Q: What is the target?

A: It is an anti-sigma factor antagonist from Actinomycetota, possibly just one domain of the protein. The binder is an antibody Fv, with VH and VL each numbered sequentially.

Q: Take these as the starting sequences.

Target: MFEIRAEPAGDGVVVVRPAGEVDLTVSRAFEQALLDLAGAHAAPRIIVDLEQLYFLDSSGVHALIRGYHAANQAGGSLVVRNATGVVARVLQITGVAEALGLTAVAETEEHRKGA

Starting design: VH: EVKLEESGGGLVQPGGSMKLSCAASGFIFGIAEIDWVRQSPEKGLEWVAEIIQVPPSSAIHYAESVKGRFTVSRDDSKSSVYLQMNSLRAEDTGIYYCSGSNISYWGQGTLVTVSA VL: QVVLTQSPGIMSASPGEKVTITCSASSSVKFMYWFQQKPGTSPKLWIYSNRNLASGVPARFRGSGSGTSYSLTISRMEAEDAATYYCQQYDSDSYTFGGGTKLEIK

Where is the site?

A: It is mostly helical. The target offers nonpolar residues such as Ile65, Val96 and Ala99, polar ones such as Arg66, His69 and Gln73, and a stretch running from Arg28 past Asp36 and Gly39 to Ala42. The structures are models, and their effects on binding are predicted rather than measured.

Q: Does mutating VH glycine 30 to lysine, in CDR-H1, undermine what the starting design does well?

A: No, it is predicted to build on it. Glycine has no steady contact, whereas lysine reaches Gly95 in a target loop, probably adding a little contact surface. This becomes the best design so far.

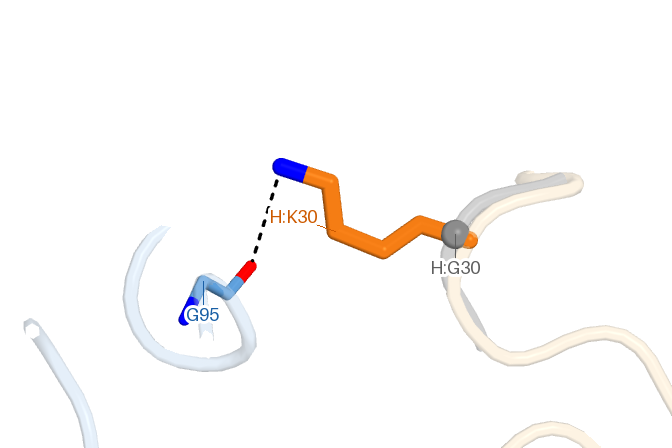
VH glycine 30 to lysine near target Gly95, with the old side chain gray, the new one orange and target residues blue. Each close-up shows one of several predicted models, with close polar atoms joined by dashes; a bond that most other predictions lack is treated as absent in the text.

Q: Should I prioritize VL serine 49 to glutamine, in CDR-L2?

A: There is no particular reason to, as predicted binding is about unchanged. Serine rests against target Gly39. Glutamine keeps that contact and hydrogen-bonds to the backbone of Leu35 and Gly39, but VL Phe31 loses its own touch on Gly39 as nearby contacts shift. The extra bonds bring no net benefit, so serine stays.

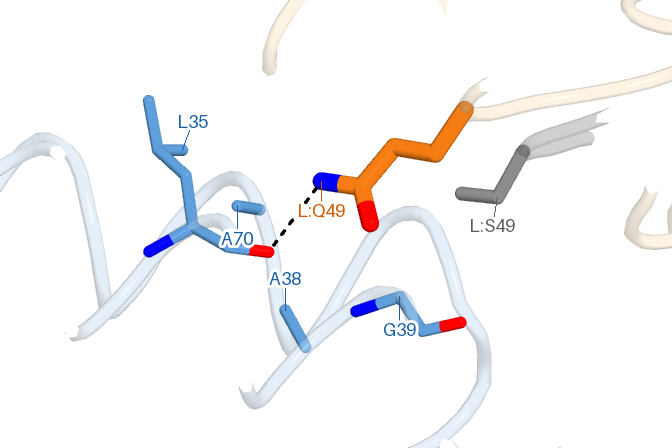
VL serine 49 to glutamine, with target Leu35, Ala38, Gly39 and Ala70.

Q: Would the variant with VH isoleucine 31 to valine, in CDR-H1, bind less well than the best design so far?

A: Yes, far less well by prediction. Isoleucine nestles against target Ile65, Tyr68 and Ala99, and its backbone hydrogen-bonds to His69. With valine, the complex cannot be modelled with confidence. A side chain one carbon shorter may underfill this nonpolar patch, so isoleucine is kept.

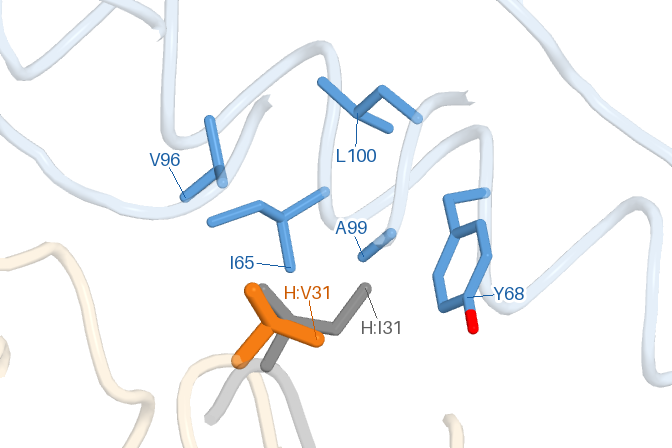
VH isoleucine 31 to valine, with target Ile65, Tyr68, Val96, Ala99 and Leu100.

Q: Does VL serine 49 to aspartate undermine the best design so far?

A: Yes, severely in the prediction. Serine lies against target Gly39, while the aspartate variant yields no reliable arrangement to inspect. Since neutral glutamine is tolerated, the likely trouble is a negative charge close to the target's backbone oxygens. The mutation is dropped.

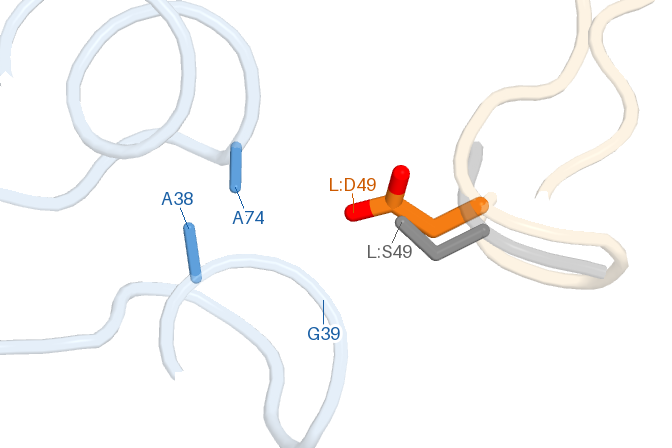
VL serine 49 to aspartate, with target Ala38, Gly39 and Ala74.

Q: Is VL phenylalanine 31 to methionine, in CDR-L1, worth prioritizing?

A: Not especially, since computed binding barely moves. The ring covers target Asp36 and Gly39, and methionine keeps only Asp36. Meanwhile VL Lys30 picks up Gln32 and VL Leu45 picks up Gln73, which may compensate. Phenylalanine remains.

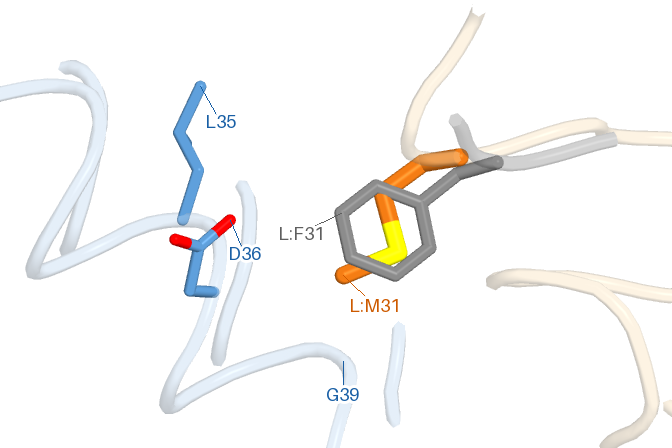
VL phenylalanine 31 to methionine, with target Leu35, Asp36 and Gly39.

Q: Would VL tyrosine 90 to lysine, in CDR-L3, weaken binding?

A: No, it is expected to bind about as well. Tyrosine leans on target Arg66 and hydrogen-bonds to it, whereas lysine puts one positive charge near another. That looks unfavorable, but new contacts from VL Leu45 to Gln73 and from VL Asn52 to the Gly39 backbone may offset it. Tyrosine stays.

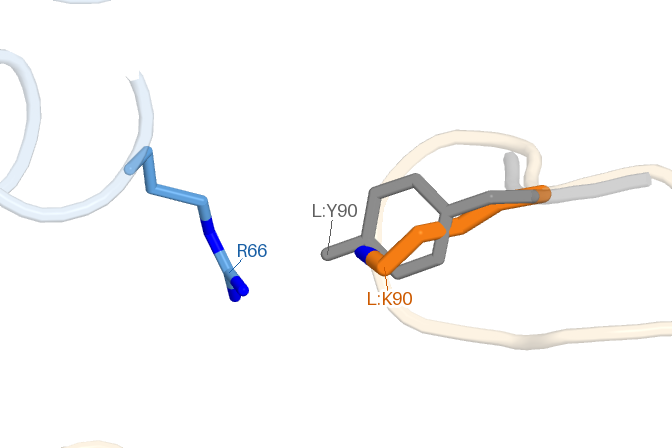
VL tyrosine 90 to lysine, with target Arg66.

Q: Does VH asparagine 102 to aspartate, in CDR-H3, undercut what already works?

A: Yes, the predicted loss is large. Asparagine contacts target His69 and Gln73, with a backbone hydrogen bond to Gln73. Aspartate leaves the model without a trustworthy binding geometry. The two are nearly the same shape, which suggests that burying a negative charge here is costly. It is not carried forward.

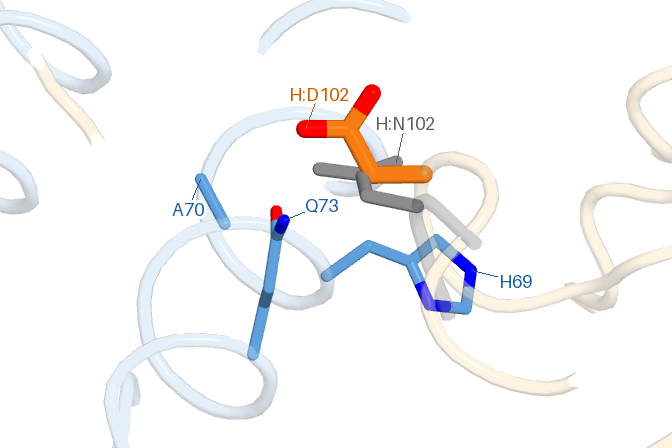
VH asparagine 102 to aspartate, with target His69, Ala70 and Gln73.

Q: Should VH glutamine 53 to aspartate, in CDR-H2, be high on my list?

A: No, move it well down, because predicted binding falls sharply. Glutamine only grazes target Ile65, and aspartate has no steady contact. Around it, VH Ile52 loses Arg66, VH Val54 loses Ile65 and VH Pro55 loses Val96, though other contacts form. The mutation may unsettle the loop that presents these nonpolar side chains, so glutamine is retained.

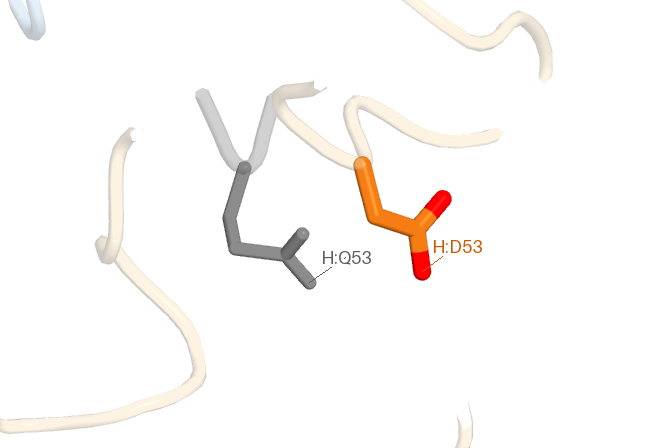
VH glutamine 53 to aspartate, with no target residue close enough to draw.

Q: Would the variant with VL tyrosine 48 to phenylalanine, in the framework, bind less well?

A: No, it is predicted to bind better. Tyrosine touches target Ala74 and hydrogen-bonds to its backbone. Phenylalanine keeps the touch without the bond, and VH Ile28 loses Ala99. These contacts don't explain the gain, though a plain ring may be cheaper to bury beside alanine. This is now the best design so far.

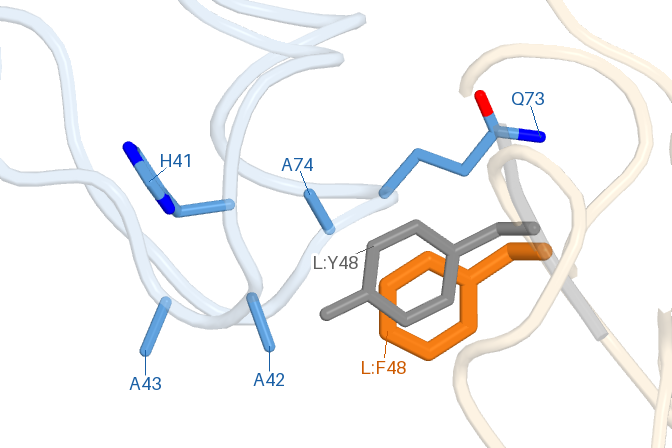
VL tyrosine 48 to phenylalanine, with target His41, Ala42, Ala43, Gln73 and Ala74.

Q: Does VH glutamate 33 to leucine, in CDR-H1, undermine that design?

A: No, it improves on it in the prediction. Both side chains lie against target His69, but leucine does so without a charge, which probably suits a covered position. VH Ser101 also gains a hydrogen bond to His69 and VH Asn102 one to Gln73, while VH Val54 trades Ile65 for Ser58. Leucine joins the best design so far.

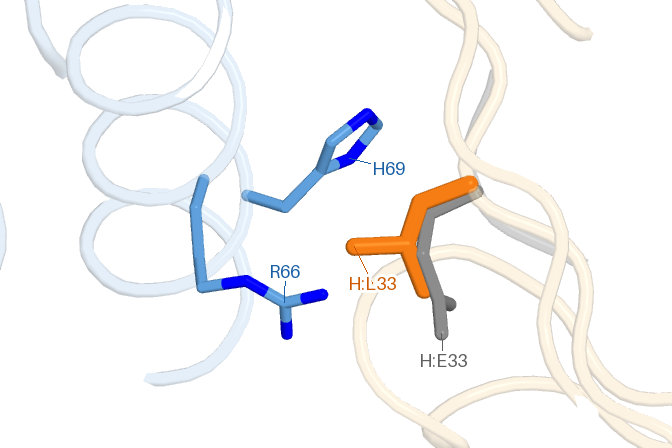
VH glutamate 33 to leucine, with target Arg66 and His69.

Q: Should I give priority to VH serine 101 to threonine, in CDR-H3?

A: Nothing argues for it, as modelled binding is much the same. Serine's hydrogen bond to target His69 gives way to threonine's close contact with His69 and Asn72. The VH Leu33 backbone gains a bond to His69, while VH Asn102 loses one to Gln73. It looks like an even trade, and serine stays.

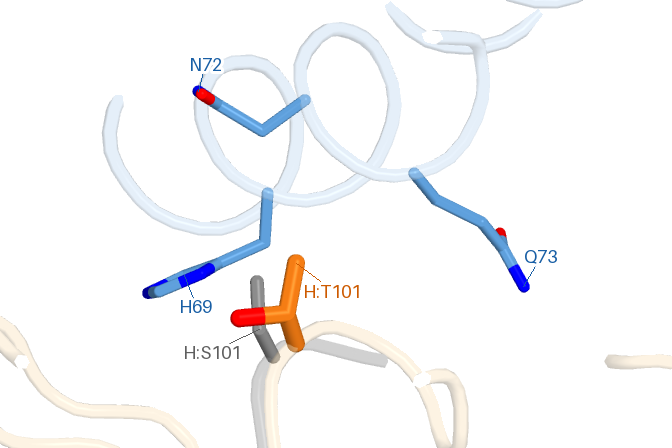
VH serine 101 to threonine, with target His69, Asn72 and Gln73.

Q: Would VH isoleucine 31 to leucine bind less well than the best design so far?

A: No, about as well by prediction. Leucine preserves the contacts with target Ile65, Tyr68 and Ala99 and the backbone bond to His69, exchanging Val96 for Leu100. Taken with the valine variant, this suggests that the patch cares more about side-chain size than branching. Isoleucine remains.

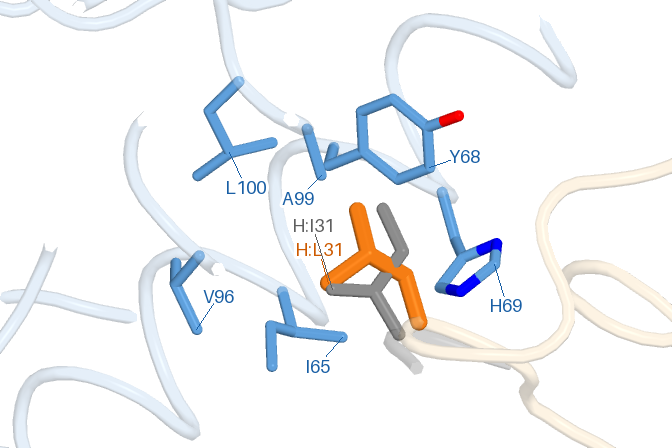
VH isoleucine 31 to leucine, with target Ile65, Tyr68, His69, Val96, Ala99 and Leu100.

Q: Does VL phenylalanine 31 to serine compromise the interface?

A: No, it is predicted to keep pace. The ring's contacts with target Asp36 and Gly39 disappear, and serine makes no lasting ones. VL Lys30 gains Gln32, while VL Asn52 loses Ala42. With methionine also tolerated, this position seems to contribute little. The mutation is not adopted.

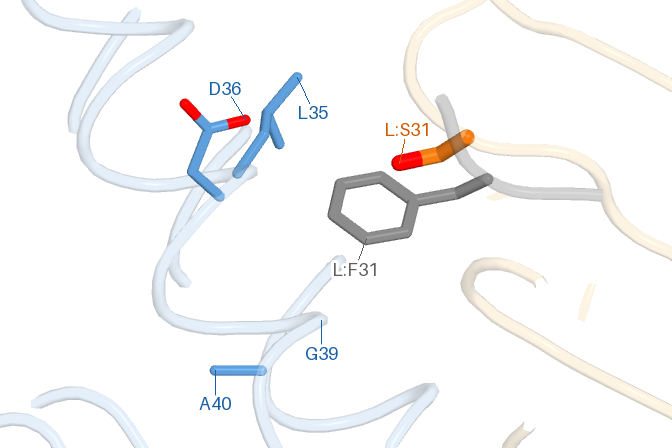
VL phenylalanine 31 to serine, with target Leu35, Asp36, Gly39 and Ala40.

Q: Should I favor VL lysine 30 to histidine, in CDR-L1?

A: There is no clear reason to, since expected binding holds level. Lysine forms a salt bridge with target Asp36. Histidine instead hydrogen-bonds to Asp36 and Gln32 and rests against Gln32. Either kind of polar pairing appears to serve, and lysine is kept.

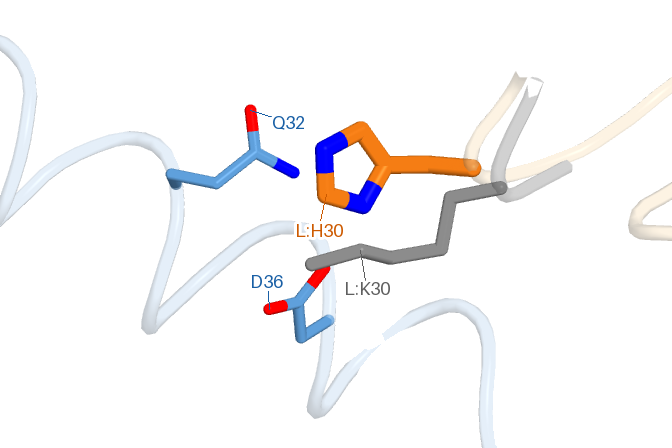
VL lysine 30 to histidine, with target Gln32 and Asp36.

Q: Would VL tyrosine 33 to arginine, in CDR-L1, make a weaker binder?

A: Yes, a much weaker one in the prediction. Tyrosine sits against target Gln73, which arginine hardly reaches. VH Asn102 also loses its hydrogen bonds to Gln73, and VL Phe48 loses contact with Ala42. The ring probably helps both chains meet Gln73 in a way a flexible, charged side chain cannot. Tyrosine stays.

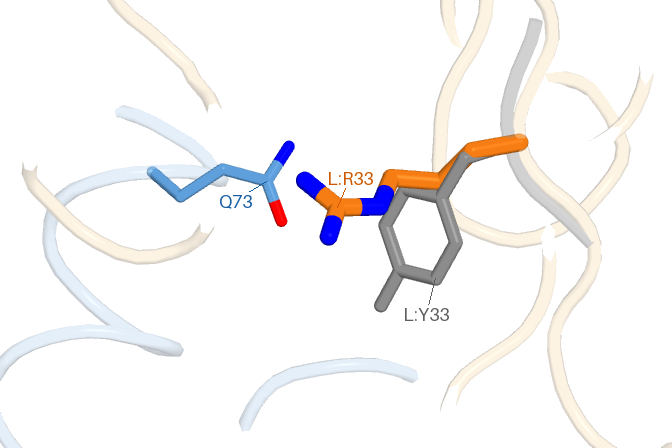
VL tyrosine 33 to arginine, with target Gln73.

Q: Does VH asparagine 102 to tyrosine undermine the best design so far?

A: No, it is predicted to build on it. Tyrosine keeps the contacts with target His69 and Gln73 and the backbone bond to Gln73. It gives up the other bond to Gln73, but extends over Ala70 and Arg66 and hydrogen-bonds to Arg66. VH Val54 returns from Ser58 to Ile65, while VL Tyr90 loses some contact with Leu35 and Arg66. A large neutral ring seems to cover this helix better than asparagine, without aspartate's charge. It becomes the best design so far.

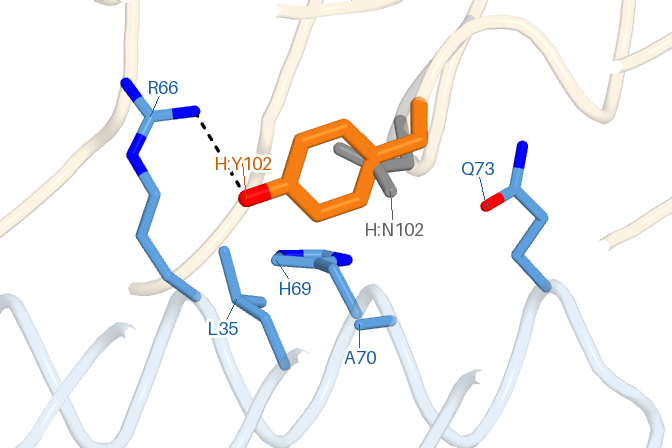
VH asparagine 102 to tyrosine, with target Leu35, Arg66, His69, Ala70 and Gln73.

Q: On this updated design, should I prioritize VL serine 49 to aspartate?

A: No, predicted binding falls, though less steeply than before. This time aspartate can be placed, touching target Gly39 just as serine does. The contacts don't account for the drop, but an unpartnered negative charge would fit both results. Serine is retained.

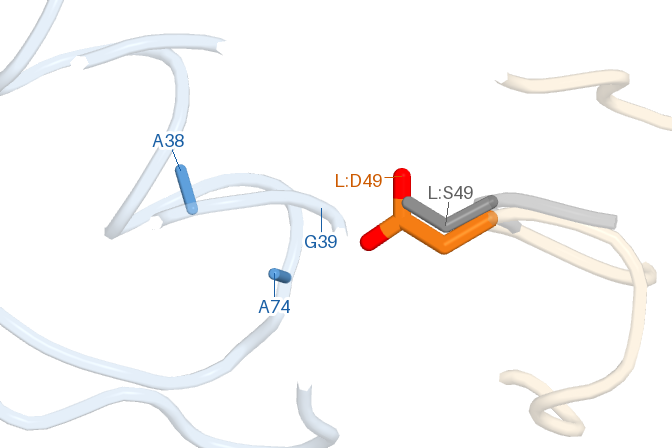
VL serine 49 to aspartate in the updated design, with target Ala38, Gly39 and Ala74.

Q: Which design is best overall?

A: The one combining VH glycine 30 to lysine, VH glutamate 33 to leucine, VH asparagine 102 to tyrosine and VL tyrosine 48 to phenylalanine. It is predicted to bind far better than the start, with a confidently modelled interface in which VH Lys30 also hydrogen-bonds to the backbone of target Gly95.

Its sequence is: VH: EVKLEESGGGLVQPGGSMKLSCAASGFIFKIALIDWVRQSPEKGLEWVAEIIQVPPSSAIHYAESVKGRFTVSRDDSKSSVYLQMNSLRAEDTGIYYCSGSYISYWGQGTLVTVSA VL: QVVLTQSPGIMSASPGEKVTITCSASSSVKFMYWFQQKPGTSPKLWIFSNRNLASGVPARFRGSGSGTSYSLTISRMEAEDAATYYCQQYDSDSYTFGGGTKLEIK

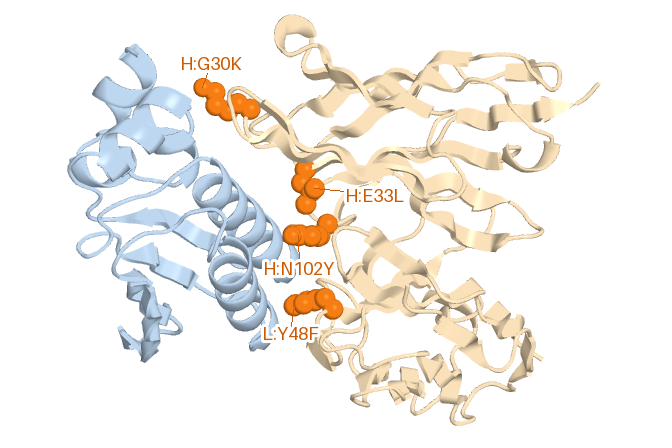
The whole final complex, with the target pale blue, the binder pale orange and side chains that differ from the start as orange spheres.

Q: So what does this target want from a binder?

A: The predictions favor nonpolar and aromatic cover over its helices. VH 31 wants isoleucine or leucine for the patch around target Ile65, Tyr68 and Ala99, flanked by VH Ile52, Val54 and Pro55. Leucine suits VH 33 against His69, and tyrosine suits VH 102 from Arg66 to Gln73. Tyrosine at VL 33 supports Gln73, phenylalanine at VL 48 meets Ala42 and Ala74, and lysine at VH 30 reaches Gly95.

VH Glu50 and VL Asp93 form modelled salt bridges with Arg66, the latter also with Arg28, though neither is varied here. VL 30, 31 and 90 and VH 101 tolerate the substitutions tried. The predictions argue against shrinking VH 31 to valine, putting arginine at VL 33, or placing aspartate at VH 53, VH 102 or VL 49.